Scientist: The target is a winged helix-turn-helix domain-containing protein from Holdemanella, possibly just one domain of it: MLKENIVDDSYLQFQDILLNKKEETLSCKNIKYQLSKYECSILSLLIRSELNTVPIWLVIEKVWQNMVDVDVKTVSLYISYVNRKLKALDSKAYIKFDEENIELCVNI

The starting binder is a nanobody, numbered sequentially along its chain: QVQLVESGGGLVQTGGSLRLSCAASGRTLGDSAVGWFRQAPGKEREFVSSISASGGSSFYANSVKGRFTISRDNAKNTVYLQMNSLKAEDTAVYYCAAVEDEVDDTDRFSFYMYWGQGTQVTVSS

Structure prediction before any mutation:
């Protein structure tokens, strides 16, 4: 058996949350929520990125590649959806939105 | 090596129009998302507009939406920014940037931006 506990990249972890990219689920402790495709893509991109920070325009490019008329308001809306689920999970994690970037952060 | 060159800047009166061009040499822009950014004296560089690699999606800062239009012409390897209804606050050096991004073997995401040298836009009364 040559599999050395290397699993596919379905799972991403940040602090107290676990993202399953294949199932599109977000869990904390033993509670699990289903995510939309866009919510999952935003979280995946943030967790995988250096310093957990991505410029807004790159978020739009990677998440909404072929969509027309996607703007900063669209990103803000989906961030609010993810933050609501994070709060419902009682997670320490949240997404900060500023004028140029989104960042996955930790509350103390 | 990719080099980006902006052109089309200049002096224009309030309410006027300009079209900026971003041309690449050394490689095709058709594989890259391209953005326009601007920097006024004493201010930080800010996002203006971007267009996806496919050309199917365009994005605008709220301050320019409805006045500026980004487009690309892959046959000419060029991205354009049509700026209409110009205002004094649009005065800045305008930069284009192309992005390259990659995912490594450990699923880490990284990106790098190639910047042009900028073209001055001055809007006067």
């Amino acid at each position: 058996m040559l599999k050395e506990n290397i699993v596919d990249d379905s799972y991403l972890q940040f602090q107290d949350i676990l993202l399953n990219k294949k199932e599109e689920t977000l869990s904390c402790k033993n509670i699990k929520y289903q995510l939309s495709k866009y919510e999952c893509s935003i979280l995946s991109l943030l967790i995988r990125s250096e310093l957990n920070t991505v410029p807004i325009w790159l978020v739009i490019e990677k998440v909404w590649q072929n969509m027309v008329d996607v703007d900063v308001k669209t990103v803000s809306l989906y961030i609010s959806y993810v933050n609501r689920k994070l709060k419902a999970l009682d997670s320490k994690a949240y997404i900060k939105f500023d004028e140029e970037n989104i960042e996955l952060c930790v509350n103390i | 090596q990719v080099q980006l060159v902006e052109s089309g800047g200049g002096l224009v009166q309030t309410g006027g129009s300009l079209r900026l061009s971003c041309a690449a040499s050394g490689r095709t822009l058709g594989d890259s998302a391209v953005g326009w950014f601007r920097q006024a004296p004493g201010k930080e560089r800010e996002f203006v507009s971007s267009i996806s690699a496919s050309g199917g999606s365009s994005f605008y800062a709220n301050s320019v939406k409805g006045r500026f239009t980004i487009s690309r012409d892959n046959a000419k390897n060029t991205v354009y920014l049509q700026m209409n209804s110009l205002k004094a606050e649009d005065t800045a050096v305008y930069y284009c940037a192309a992005v390259e991004d990659e995912v490594d073997d450990t699923d880490r995401f990284s990106f790098y931006m190639y910047w042009g040298q900028g073209t001055q836009v001055t809007v006067s009364s």

Where do they meet?

Colleague: Around the target's helical residues Arg48, Trp57 and Leu58. The binder's framework, CDR2 and CDR3 loops surround Trp57, while CDR3 also reaches Arg48. All structures and binding outcomes here are predicted, and none is measured.

Scientist: Which way does affinity move with glutamate in place of Val103, glycine in place of Asp107 and lysine in place of Met113, all in CDR3?

Colleague: Downward, by prediction, with no reliable pose. Glycine cannot keep Asp107's salt bridges to target Lys21 and Arg48, and lysine brings charge beside target Trp57, but neither can be singled out.

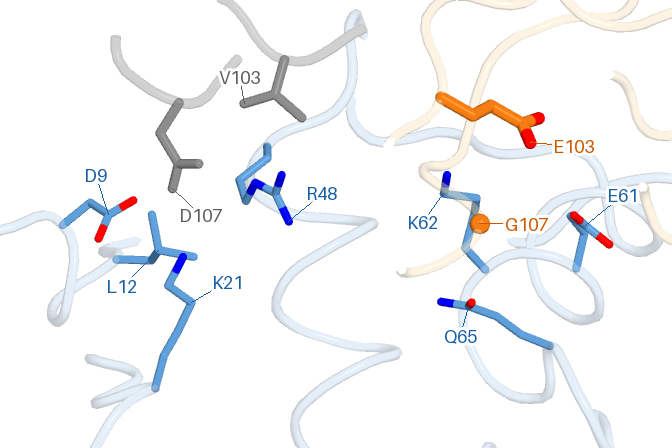
Mutations at binder Asp107 and Val103, overlaid on the earlier pose near target Lys21 and Arg48, with old side chains gray, new ones orange and the target blue. Dashes in these pictures mark polar contacts in a single prediction; the text counts only contacts that most of the models share.

Scientist: Does the binder stick better with valine in place of CDR1's Ala33, tryptophan in place of Asp101 and tyrosine in place of Phe109?

Colleague: No, predicted binding worsens, and the pose is uncertain. Tryptophan cannot replace Asp101's salt bridge to target Lys62, and tyrosine's hydroxyl may crowd the patch at target Leu45 and Leu58.

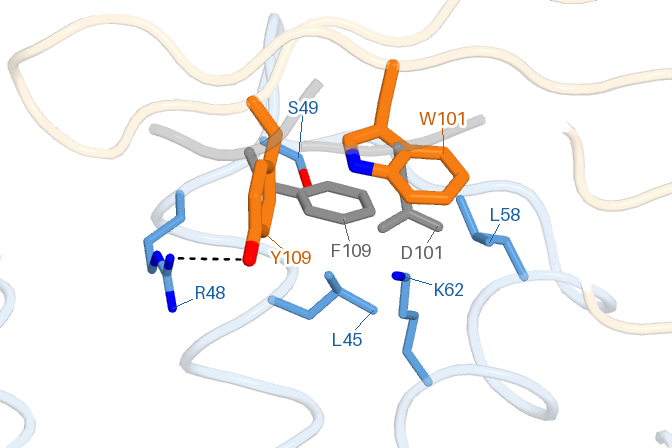
Mutations at binder Phe109 and Asp101, near target Leu45, Leu58 and Lys62.

Scientist: Is it bad news to put arginine in place of Ser54, valine in place of Ser57 and isoleucine in place of Phe111?

Colleague: Yes, modelled binding suffers, without a dependable pose. CDR2's Ser57 hydrogen-bonds to target Gln65's backbone, and Phe111 rests on target Pro55 and Leu58. Losing the hydroxyl or the ring could matter.

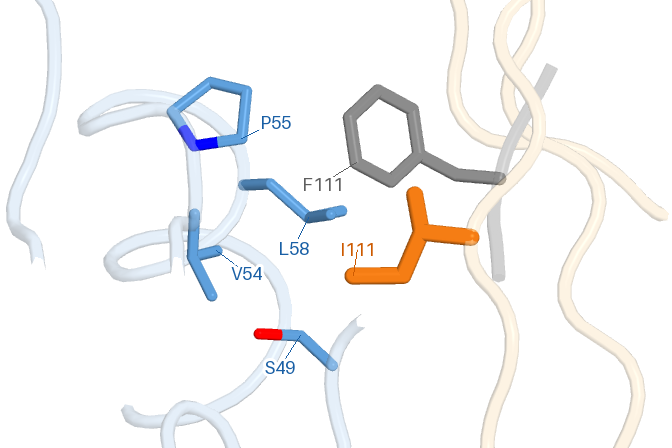
Isoleucine in place of binder Phe111, near target Pro55 and Leu58.

Scientist: How does a mutant with leucine in place of Ser57, lysine in place of Asp107 and tyrosine in place of Phe109 compare?

Colleague: It is predicted to trail the reference, still the starting design. Its placement is unresolved, though lysine may repel target Lys21 and Arg48, which attract aspartate.

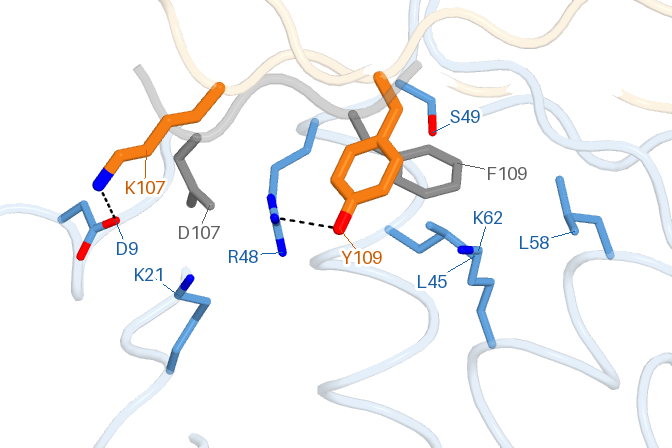
Mutations at binder Phe109 and Asp107, near target Lys21, Arg48 and Leu58.

Scientist: Better or worse with tryptophan in place of Ser50, tyrosine in place of Ser54 and aspartate in place of Phe109?

Colleague: Worse, the predictions say, with no settled pose. Tryptophan may not fit where Ser50 meets target Trp57, and aspartate puts charge on a partly hydrophobic patch.

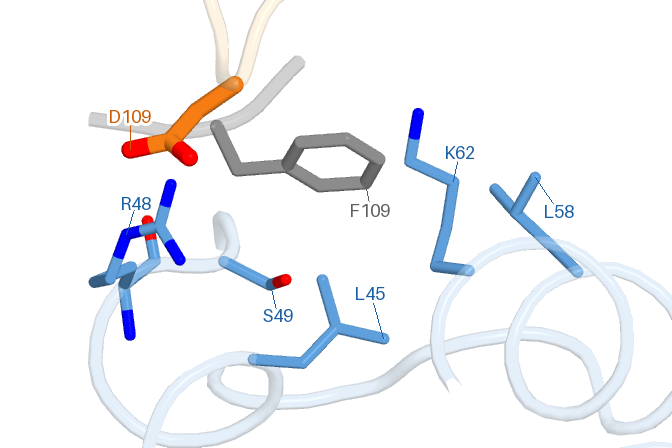
Aspartate in place of binder Phe109, overlaid on the earlier pose near target Leu45 and Leu58.

Scientist: Where does affinity go with tyrosine in place of Ser52, methionine in place of Gly56 and valine in place of Met113?

Colleague: Down, as computed, again without a trustworthy pose. The two CDR2 positions contribute little contact, while Met113 lies against target Trp57, which valine may be too short to reach.

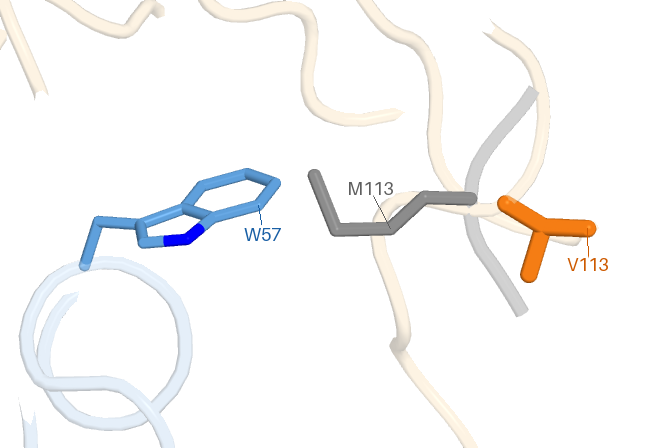
Valine in place of binder Met113, overlaid on the earlier pose near target Trp57.

Scientist: Does it help to have glycine in place of Ser50, methionine in place of Ser57 and histidine in place of Asp107?

Colleague: No, binding is expected to weaken, and no clear pose emerges. The side chains meeting target Trp57, Gln65 and Arg48 all change together, so the cause is open.

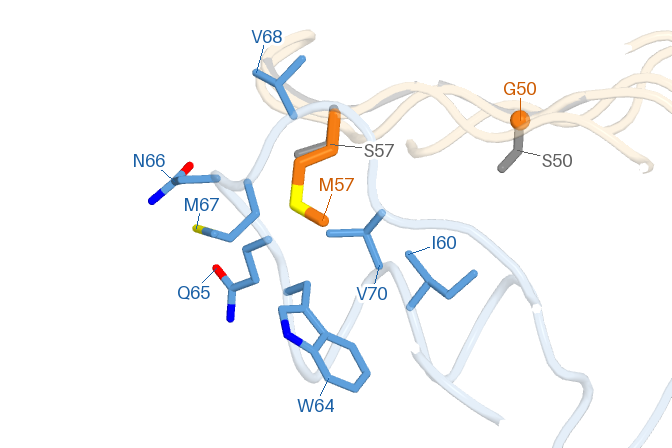
Mutations at binder Ser57 and Ser50, overlaid on the earlier pose near target Ile60 and Gln65.

Scientist: Does tryptophan in place of Phe111 hurt?

Colleague: No, predicted binding rises, and this becomes the reference. The larger ring keeps target Pro55 and Leu58, extends over Thr53 and Val54, and hydrogen-bonds to Thr53's backbone. Phenylalanine lacks a ring NH to donate, so both reach and polarity probably help.

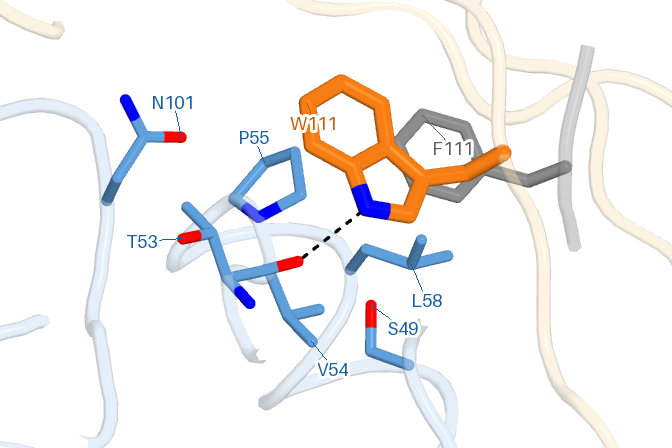
Tryptophan in place of binder Phe111, near target Thr53, Val54, Pro55 and Leu58.

Scientist: How do leucine in place of Ala33, leucine in place of Val99 and valine in place of Asp101 stack up?

Colleague: Ahead in the predictions, so all three stay. Leu33 packs against target Trp57 and Glu61, which alanine only grazes, and Leu99 adds target Pro55. Val101 keeps target Leu58 but gives up the Lys62 salt bridge. Fuller hydrophobic packing seems to outweigh that loss and Asp107's lost bridge to target Lys21.

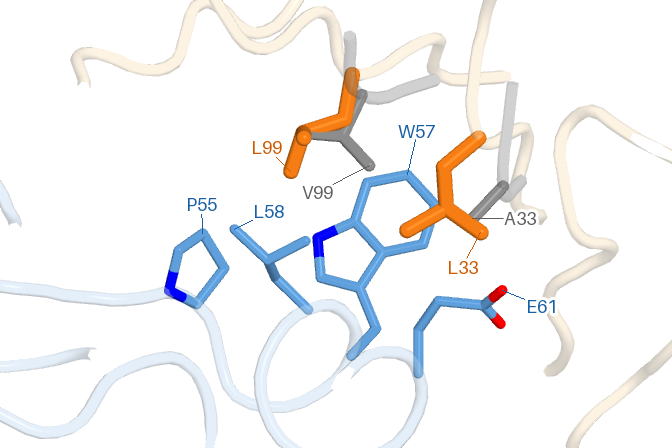
Leucines in place of binder Val99 and Ala33, near target Pro55, Trp57 and Glu61.

Scientist: Stronger or weaker with glycine in place of Asp107, isoleucine in place of Phe109 and glutamine in place of Met113?

Colleague: Stronger, as modelled, giving a new reference. Gly107 and Ile109 keep their backbone hydrogen bonds to target Arg48, though the salt bridge there and packing on target Leu45 go. Gln113 still lies against target Trp57 and adds a hydrogen bond to it, a plausible gain. Gly107 also appears in an earlier, weaker mutant, so context seems to matter.

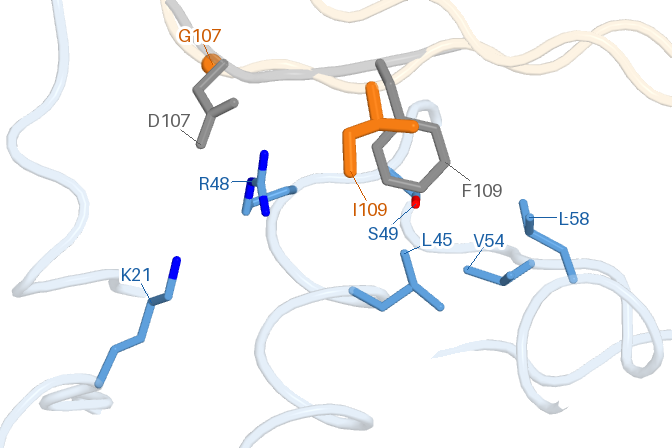
Mutations at binder Phe109 and Asp107, near target Leu45, Arg48 and Ser49.

Scientist: Which direction does asparagine in place of Gly35 take affinity?

Colleague: Sharply downward, by prediction, leaving no credible pose. This CDR1 glycine just brushes target Trp57, and a side chain probably takes space the ring needs.

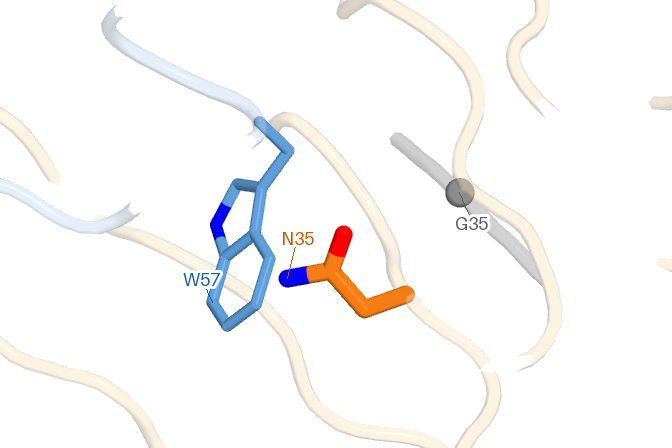
Asparagine in place of binder Gly35, near target Trp57.

Scientist: Is binding improved by tyrosine in place of Val34, tryptophan in place of Ser58 and serine in place of Trp111?

Colleague: No, predicted binding stays roughly level, and the reference stands. Ser111 loses the hydrogen bond and packing along target Thr53 to Pro55, and the new aromatics hardly touch the target. Hydrogen bonds from binder Ser57 to target Glu61 and binder Asn62 to target Asp71 may compensate.

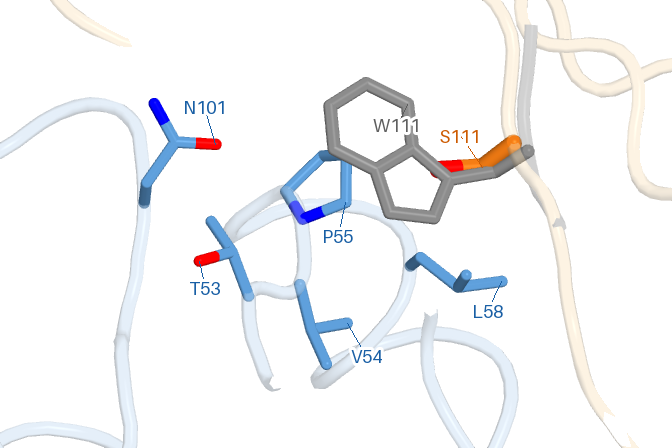
Serine in place of binder Trp111, near target Thr53, Val54 and Pro55.

Scientist: Is there harm in tyrosine in place of Leu33, valine in place of Leu99 and threonine in place of Arg108?

Colleague: Yes, computed binding falls. Tyr33 gains target Leu58 and Lys62, and Thr108 meets target Glu50. But Val99 loses target Pro55, and binder Ala97, Val101 and Gly107 each lose a contact, suggesting a disturbed fit.

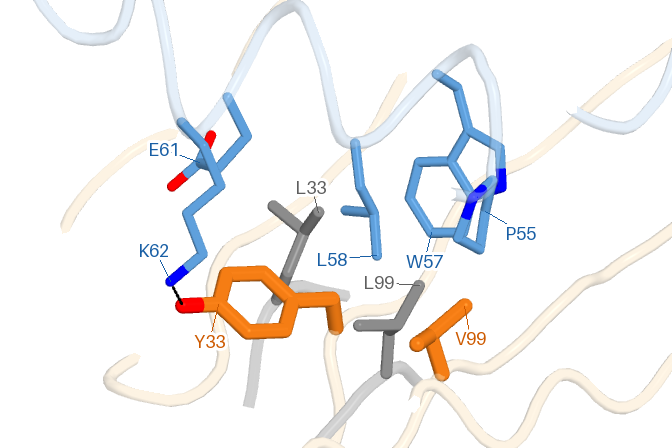
Mutations at binder Leu33 and Leu99, near target Pro55, Trp57 and Lys62.

Scientist: How do isoleucine in place of Leu33, methionine in place of Leu99 and leucine in place of Val101 compare with the reference?

Colleague: Far behind, in the predictions. All three keep their partners, and only binder Glu44's contact with target Glu99 disappears, so the contacts don't explain the drop.

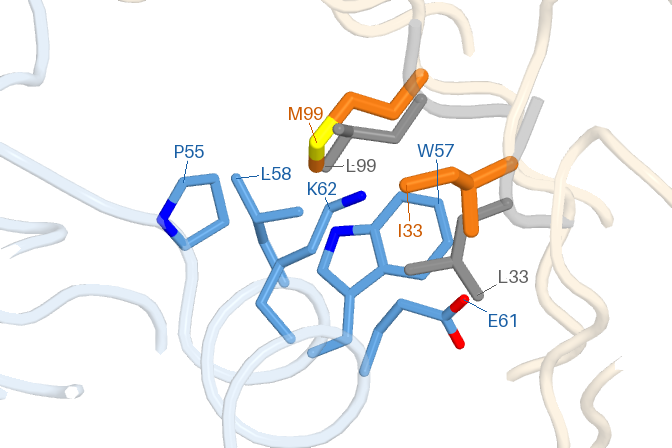
Mutations at binder Leu99 and Leu33, near target Pro55, Trp57 and Leu58.

Scientist: Better or worse with glutamate in place of Val103, valine in place of Arg108 and lysine in place of Tyr112?

Colleague: Better, as predicted, and this becomes the reference. Glu103 forms a salt bridge with target Arg48, which valine only skims. Val108 packs on target Leu2 and removes a positive charge near Arg48, while Lys112 makes no lasting contact. Charge matching may help, although Glu103 also appears in the weaker first mutant.

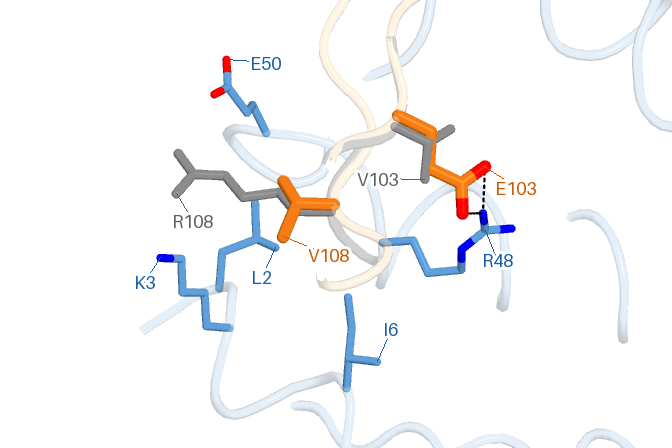
Mutations at binder Arg108 and Val103, near target Leu2 and Arg48.

Scientist: How does affinity respond to serine in place of Gly35, leucine in place of Phe59 and valine in place of Ile109?

Colleague: It is predicted to fall steeply. Leu59 keeps target Ile60 but loses Met67 and Val70, and binder Ser50 and Ala97 come off target Trp57, perhaps displaced by the added serine. Val109 keeps its backbone bonds, making it a less likely cause.

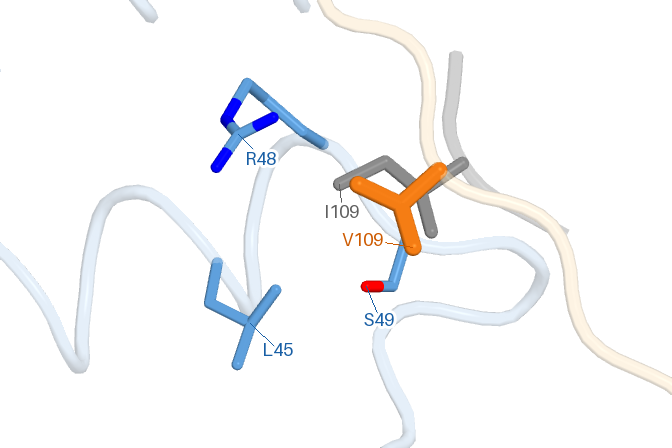
Valine in place of binder Ile109, near target Leu45, Arg48 and Ser49.

Scientist: Which design is best overall, and what does this target want?

Colleague: The reference carrying Glu103, Val108 and Lys112 has a confident modelled interface and is predicted to bind far better than the start: QVQLVESGGGLVQTGGSLRLSCAASGRTLGDSLVGWFRQAPGKEREFVSSISASGGSSFYANSVKGRFTISRDNAKNTVYLQMNSLKAEDTAVYYCAALEVEEDDTGVISWKQYWGQGTQVTVSS

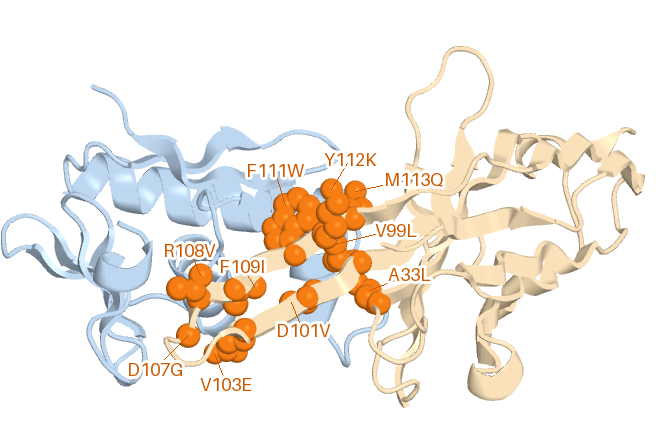
The final complex, with the target pale blue, the binder pale orange and mutated side chains as orange spheres.

The predictions favor a snug pocket for target Trp57, lined by binder Leu33, Phe37, Phe47, Ser50, Ala97 and Leu99, with Gln113 hydrogen-bonding and Gly35 leaving room. Binder Val101 covers target Leu58, and Phe59 spans target Ile60, Met67 and Val70. Tryptophan beats phenylalanine at binder position 111, though a mutant with serine there holds level. Target Arg48 suits an acidic partner, Glu103, plus backbone hydrogen bonds from Gly107 and Ile109, with hydrophobic Val108 reaching target Leu2.

Most of these preferences come from grouped mutations. The clearest thing to avoid is enlarging Gly35. The predictions also discourage shrinking Phe59, placing positive charge near target Arg48, and assuming that similar hydrophobic residues are interchangeable at binder positions 33, 99 and 101.